The target is the molybdopterin synthase sulfur carrier subunit from a BD1-7 clade bacterium.

Target sequence: MIRVLFFAKLREDLGVESLDIGFDSDIQSIHDIIARIRDQRGNDFADNITADGIVTALNHQIVKGNLPVNDGDEVAFFPPVSGG

Starting nanobody, numbered sequentially along the chain: QVQLQESGGGLVQAGGSLKLSCTASGLVSRLKTMGWFRQIARKKREFVASILLRYGIRNYLDSVKGRFIISRDDAKNTLYLQMNSLKPEDTAVYYCAATSVMNFSEDEEDWDYWGQGTQVTVSS

Predicted complex (target, then binder):
Amino acid sequence: MIRVLFFAKLREDLGVESLDIGFDSDIQSIHDIIARIRDQRGNDFADNITADGIVTALNHQIVKGNLPVNDGDEVAFFPPVSGG
Amino acid sequence: QVQLQESGGGLVQAGGSLKLSCTASGLVSRLKTMGWFRQIARKKREFVASILLRYGIRNYLDSVKGRFIISRDDAKNTLYLQMNSLKPEDTAVYYCAATSVMNFSEDEEDWDYWGQGTQVTVSS
């Protein structure tokens, strides 16, 4: 299982705090997780988590790009926020 | 009002380690993000690392990834920076910084509160 988390305004807008994604041979990277979410939740949901300015974290560390994932990983999405 | 106080700086040989501390006081319950910056000579302060206090999500300058570890002790309102495998180019004044919003910015201008800095000197 890979746990997917949604935070702040993104969580509020999507109405979902977390999802569990089964880890199988079709899941190798963050893009694969997003594709699975698109298949399960629809395009509007997936477009919200891929919009410009969305911040991604893998296992509690902010990351950039399509990184590989392993079983038991945690992926988090944050909305675009300014530091003020 | 928030006050930040750094400690733990000093002189260390290349390849060595130091652990910096930053204690926060005042209206600390408003803080959402804390981090470390460093300044070499009269240059703009360079982002080093940050942590989202509620979620524990960390961000690092690429050149320190795998060598530096940011952490915190909520009970003591204390932020740490464990600096391993230190290099002469890590020599700088290190500043603790904080803000009252979730902040992914690496620009010093987006941070509200600053400590006075602690000197880290890495000899070759």

Every structure and outcome here reflects how a prediction model sees the interface, and none comes from a lab measurement.

## Trial 1: position 55

Q: What does Tyr55→Ile do in the binder's CDR2 loop?

A: The modelled interaction is essentially unchanged. Tyrosine lies against target Phe7 and Phe78, while the shorter isoleucine reaches only Phe7, at no apparent net cost. The starting design remains the baseline.

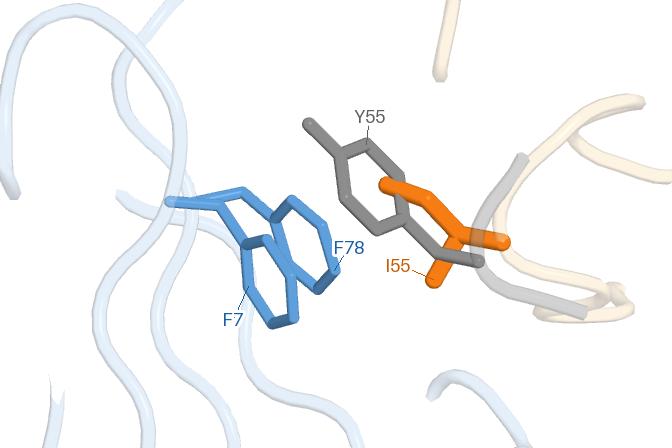
Tyr55→Ile beside target Phe7 and Phe78, with the old side chain gray, the new one orange and target residues blue. Throughout, dashed lines are the polar contacts of just the one model drawn; a bond that most other predictions lack is treated as absent in the text.

## Trial 2: positions 32, 56 and 58

Q: How does Lys32→Glu + Gly56→Asn + Arg58→Ser fare?

A: The modelled interface improves. Gly56 only grazed target His60, whereas Asn56 hydrogen-bonds to it through its own backbone. Ser58 keeps the backbone-to-backbone hydrogen bonds with target His60 and Ile62, and its hydroxyl adds one to the His60 backbone. Position 32, in CDR1, has no lasting contact either way. The added bonds may explain the gain, though no single mutation can be credited. All three enter the baseline.

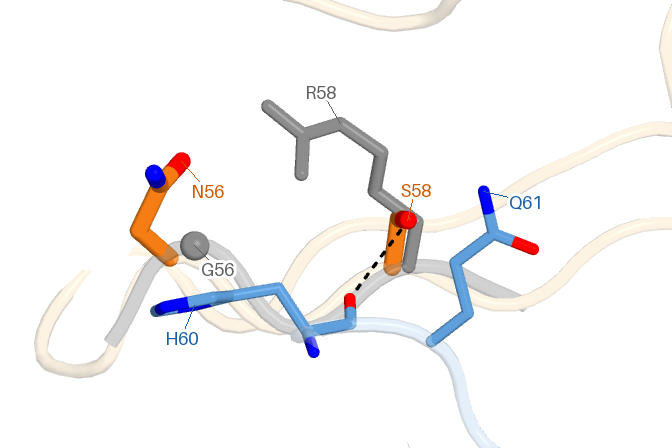
Gly56→Asn and Arg58→Ser with target His60 and Gln61.

## Trial 3: position 55

Q: What happens with Tyr55→Leu?

A: This mutation is predicted to stabilize the complex and is carried forward. Like tyrosine, and unlike isoleucine, leucine touches both target Phe7 and Phe78. It may suit these greasy rings because it reaches them with less bulk and no polar hydroxyl.

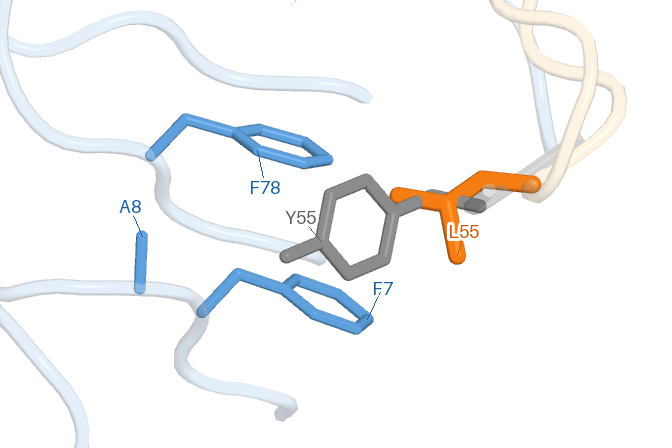
Tyr55→Leu with target Phe7, Ala8 and Phe78.

## Trial 4: position 108

Q: Does Glu108→Ser in CDR3 make a difference?

A: The prediction stays about level, so the baseline stands. Neither side chain makes a stable contact with the target, which probably explains why losing the charge matters little.

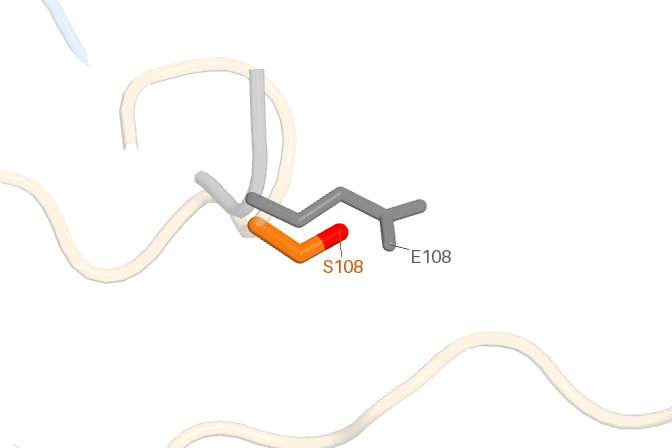
Glu108→Ser, with no target residue close enough to draw.

## Trial 5: position 104

Q: What follows from Phe104→Val in CDR3?

A: The modelled interaction gets stronger, and Val104 joins the baseline. Phenylalanine touched target Val55, Ile62, Phe78 and Val81, while valine keeps only the first two. Binder Met102 also shifts from target Phe78 to Val81. The shorter contact list does not explain the gain, but a compact hydrophobic residue may let the loop settle more comfortably.

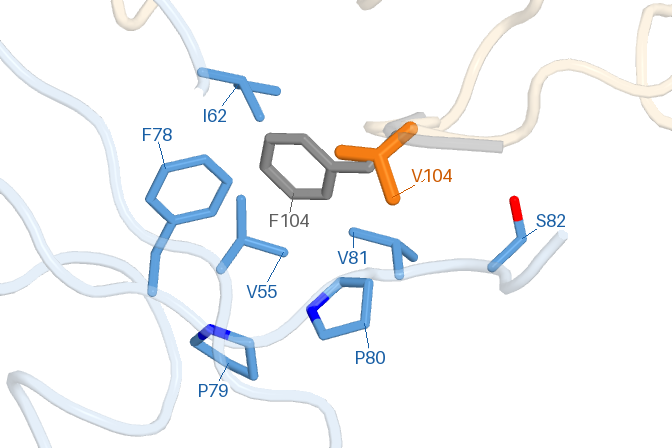
Phe104→Val with target Val55, Ile62 and the stretch from Phe78 to Ser82.

## Trial 6: positions 54 and 103

Q: What is the effect of Arg54→Lys + Asn103→Ser?

A: The pair is expected to help, and both mutations are kept. Position 54 in CDR2 stays positively charged and has no consistent target contact. In CDR3, Ser103 just brushes target Ser82, where Asn103 had no regular partner. So faint a contact leaves the cause unclear.

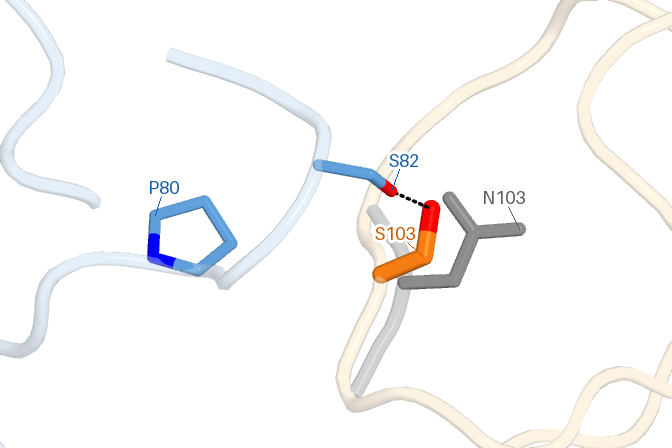
Asn103→Ser near target Pro80 and Ser82.

## Trial 7: positions 52 and 55

Q: How does the complex respond to Leu52→Arg + Leu55→Ile?

A: The modelled interface deteriorates sharply, and the baseline is retained. In CDR2, Leu52 rested on target Phe78, and Leu55 on Phe7 and Phe78. The variant cannot be placed reliably, so its contacts are unknown. Bringing a charge onto a hydrophobic patch is a plausible cause, but the two mutations are not separated.

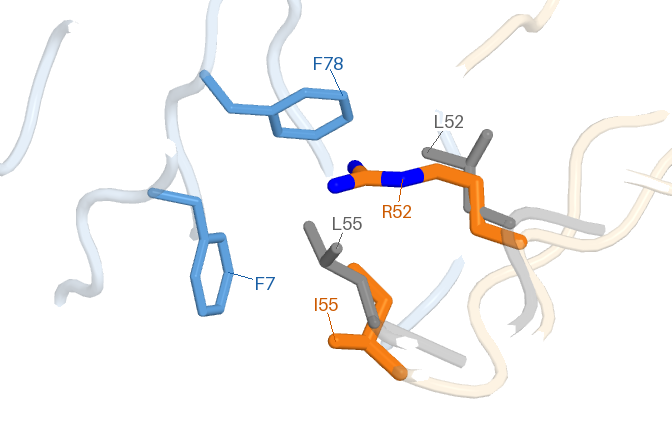
Leu52→Arg and Leu55→Ile near target Phe7 and Phe78, with the variant laid onto the earlier design's pose.

## Trial 8: positions 52 and 57

Q: What does Leu52→Ile + Ile57→Pro do?

A: It is predicted to destabilize the complex severely and is dropped. Binder Ile57 sat against target Ala57, His60, Ile62 and Phe78, the last shared with Leu52. No dependable binding arrangement emerges for the variant. Proline could distort the backbone between hydrogen-bonding positions 56 and 58, although the altered branching at 52 may also contribute.

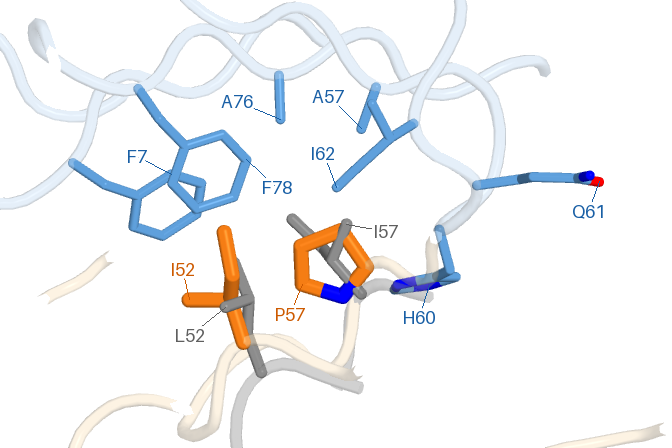
Leu52→Ile and Ile57→Pro with target residues including Ala57, His60, Ile62 and Phe78.

## Trial 9: position 109

Q: What comes of Glu109→Asp in CDR3?

A: The modelled interface is much the same, and the baseline holds. The side chain shortens but keeps its charge, and neither version steadily engages the target.

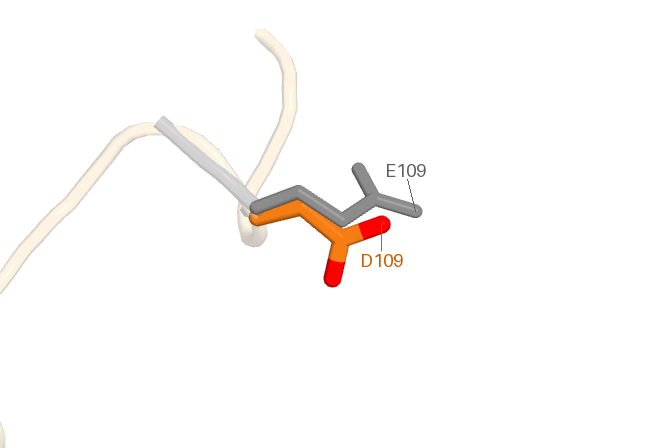
Glu109→Asp, with no target residue near enough to show.

## Trial 10: positions 30 and 99

Q: How does Arg30→Ser + Thr99→Val turn out?

A: The pair is expected neither to help nor to hurt, and is not adopted. It removes a charge from CDR1 and a hydroxyl from CDR3, at positions that lack persistent target contacts before and after.

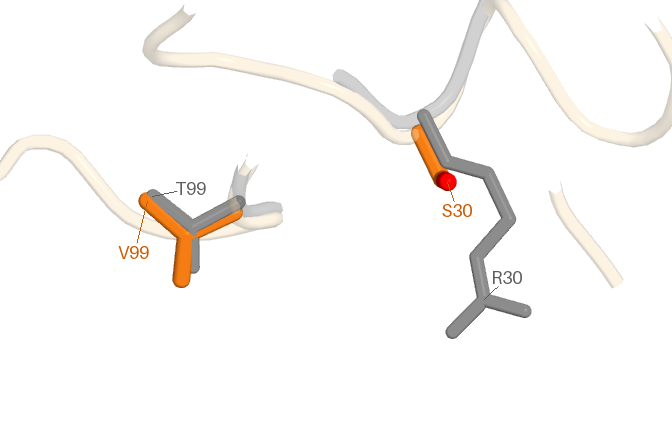
Arg30→Ser and Thr99→Val, with no target residue within drawing range.

## Trial 11: positions 52, 56 and 58

Q: What happens with Leu52→Phe + Asn56→Arg + Ser58→Tyr?

A: The modelled interaction gets much weaker, so none is kept. Residue 52 leaves target Phe78 for Ile62. Backbone hydrogen bonds at 56 and 58 survive, but Tyr58 leans on target His60 in place of serine's side-chain bond. Binder Val104 loses a baseline contact with target Pro80, while binder Glu106 gains a salt bridge to target Lys64. Three larger side chains may disturb the fit more than that bridge can repay.

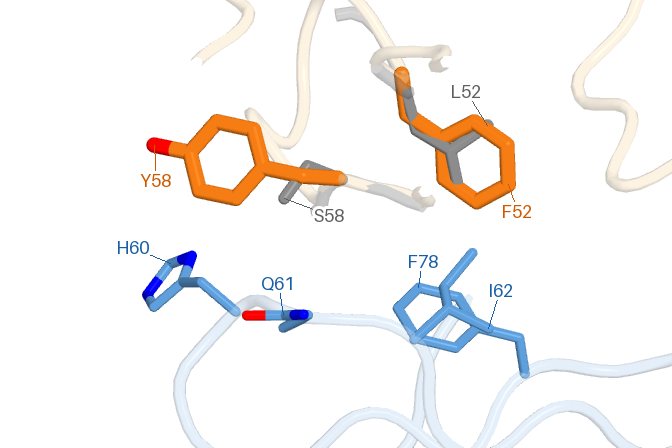
Leu52→Phe and Ser58→Tyr with target His60, Gln61, Ile62 and Phe78.

## Trial 12: positions 56, 57 and 59

Q: What is the result of Asn56→Gly + Ile57→Phe + Asn59→Arg?

A: The combination is expected to hurt, leaving the baseline in place. Gly56 gives up the hydrogen bond to target His60. Phe57 keeps isoleucine's partners and adds target Phe7 and Ala76. Arg59 still touches target Ile62 but brings a positive charge close to target Lys64, and binder Val104 loses Ile62. Repulsion and the lost contacts may outweigh the added packing, so Phe57 cannot be judged alone.

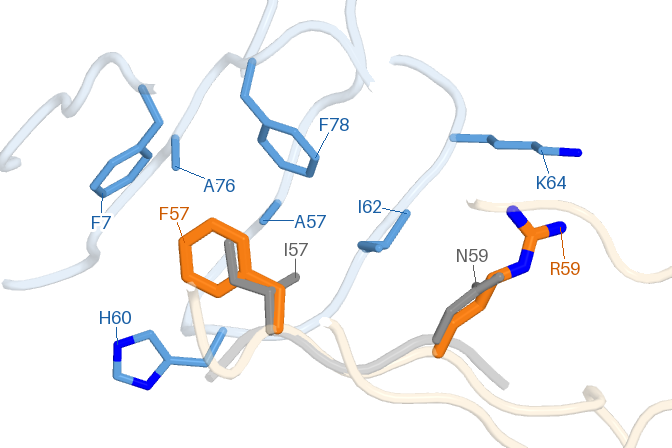
Ile57→Phe and Asn59→Arg with target residues including Phe7, Ile62, Lys64, Ala76 and Phe78.

## Trial 13: position 56

Q: What does Asn56→Ser do by itself?

A: The modelled interface deteriorates, and Asn56 stays. The backbone hydrogen bond to target His60 persists, but neighbouring binder Leu55 loses target Phe78. Asparagine may therefore matter for shaping the loop, since it readily adopts the backbone angles of tight turns.

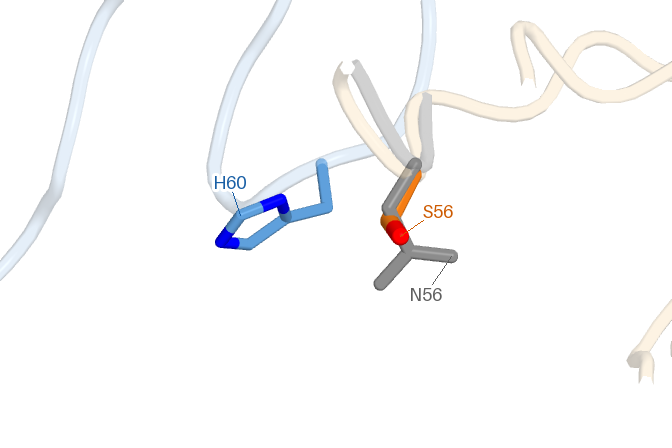
Asn56→Ser beside target His60.

## Trial 14: position 55

Q: How does Leu55→Ala fare?

A: It is predicted to destabilize the complex and is set aside. Alanine touches target Phe7 but no longer Phe78. Binder Ile57 picks up target Phe7 and Gln61, and the backbone hydrogen bond of binder Met102 moves from target Val81 to Ser82. A methyl group probably covers too little of the two rings.

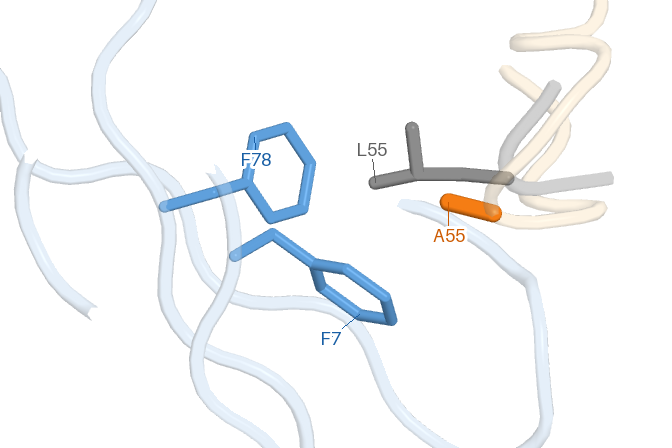
Leu55→Ala with target Phe7 and Phe78.

## Trial 15: position 57

Q: What follows from Ile57→Thr?

A: This mutation is expected to hurt greatly, so the baseline keeps Ile57. Threonine retains target His60 and Ile62 and gains Gln61, but loses Ala57 and Phe78. Although branched like isoleucine, it is shorter and polar, and likely leaves this hydrophobic site poorly filled.

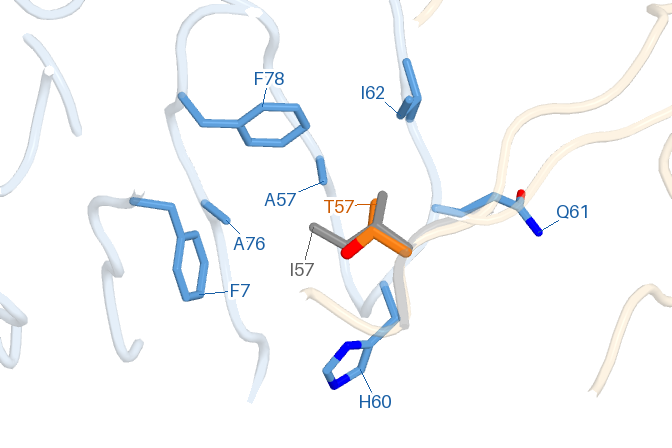
Ile57→Thr with target residues including Ala57, His60, Gln61, Ile62 and Phe78.

## Trial 16: position 102

Q: What is the effect of Met102→Phe in CDR3?

A: The predicted stability hardly moves, and Met102 remains. Both residues contact target Phe78, but phenylalanine also touches Ser82 and shifts its backbone hydrogen bond there from Val81. Binder Val104 gains a backbone bond with target Pro80, while binder Leu55 loses Phe78. The gains and losses appear to cancel.

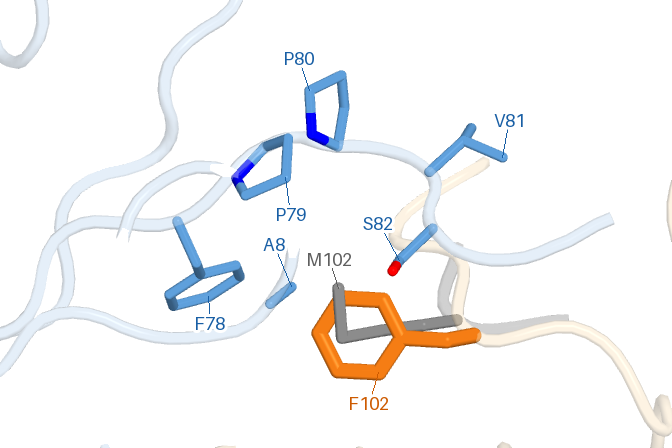
Met102→Phe with target Ala8 and the stretch from Phe78 to Ser82.

## Trial 17: positions 30, 108 and 109

Q: What does Arg30→Ser + Glu108→Ser + Glu109→Asp do?

A: The modelled interaction holds roughly steady, as does the baseline. None of these positions keeps hold of the target in either form, consistent with their earlier neutral trials.

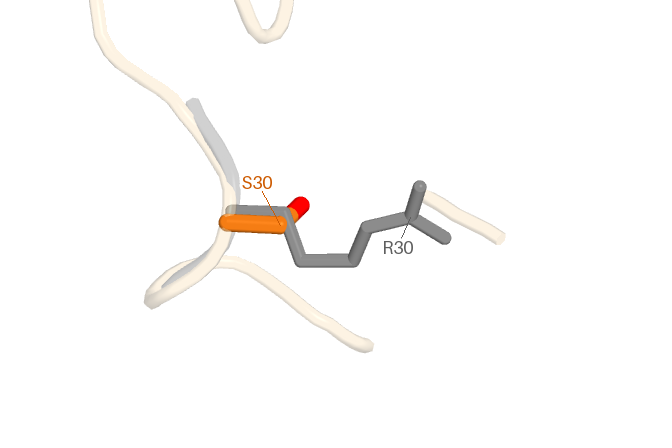
Arg30→Ser, with no target residue close enough to appear.

## Trial 18: position 55

Q: What happens with Leu55→Tyr in the present baseline?

A: The modelled interaction gets far weaker, and leucine is retained. Tyrosine touches target Phe7 and Phe78 and even adds a hydrogen bond to the backbone of target Ala8. However, binder Met102 loses its backbone bond with target Val81, and binder Val104 trades Pro80 for Val81. The bulkier ring may unsettle CDR3. The swing exceeds that in trial 3, suggesting that the surrounding mutations matter.

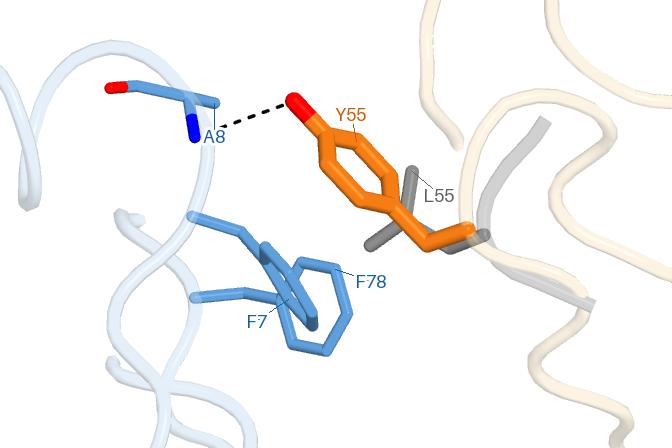
Leu55→Tyr with target Phe7, Ala8 and Phe78.

## Trial 19: positions 59 and 102

Q: How does Asn59→Trp + Met102→Val turn out?

A: The pair is predicted to destabilize the complex heavily and is not kept. Asn59 lay against target Ile62, while Met102 touched target Phe78 and hydrogen-bonded to the Val81 backbone. The variant's position on the target is too uncertain to assign contacts. Tryptophan may be too bulky, valine too short, or both.

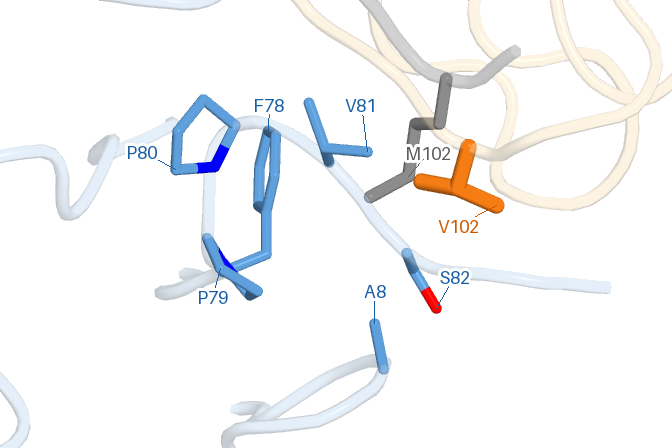
Met102→Val with target Ala8 and the stretch from Phe78 to Ser82.

## The best design

The baseline reached in trial 6 is the best overall: QVQLQESGGGLVQAGGSLKLSCTASGLVSRLETMGWFRQIARKKREFVASILLKLNISNYLDSVKGRFIISRDDAKNTLYLQMNSLKPEDTAVYYCAATSVMSVSEDEEDWDYWGQGTQVTVSS

It carries Lys32→Glu + Arg54→Lys + Tyr55→Leu + Gly56→Asn + Arg58→Ser + Phe104→Val + Asn103→Ser. Its modelled interaction is much stronger than that of the starting design, though confidence in the interface is only moderate.

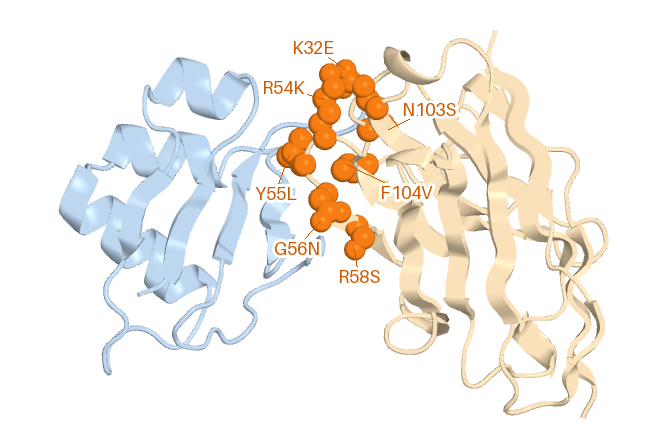
The final complex, with the target pale blue, the binder pale orange and side chains that differ from the start as orange spheres.

## What this target wants

The predictions favor medium-sized hydrophobic side chains around target Phe78, supplied by binder Leu52, Leu55, Ile57 and Met102. Leucine is the best residue tried at 55, where it also covers target Phe7. Position 57 appears to need isoleucine's nonpolar reach, and 102 tolerates phenylalanine. Every replacement of Leu52 fares badly, but always alongside other mutations.

Along target His60 to Ile62, the predictions favor backbone hydrogen bonds from binder Asn56 and Ser58, with Asn59 and framework Tyr60 resting on target Ile62 and Gln61. In CDR3, they favor a compact Val104 against target Val55, Ile62 and Pro80, with Val101 and Met102 meeting target Val81.

They argue against alanine or tyrosine at binder position 55, threonine at 57 and serine at 56. Combined trials also caution, less firmly, against proline at 57, charge near target Phe78 and positive charge near target Lys64. The mutations tried at binder positions 30, 99, 108 and 109 offer no clear gain, and extra contacts alone do not ensure a better predicted fit.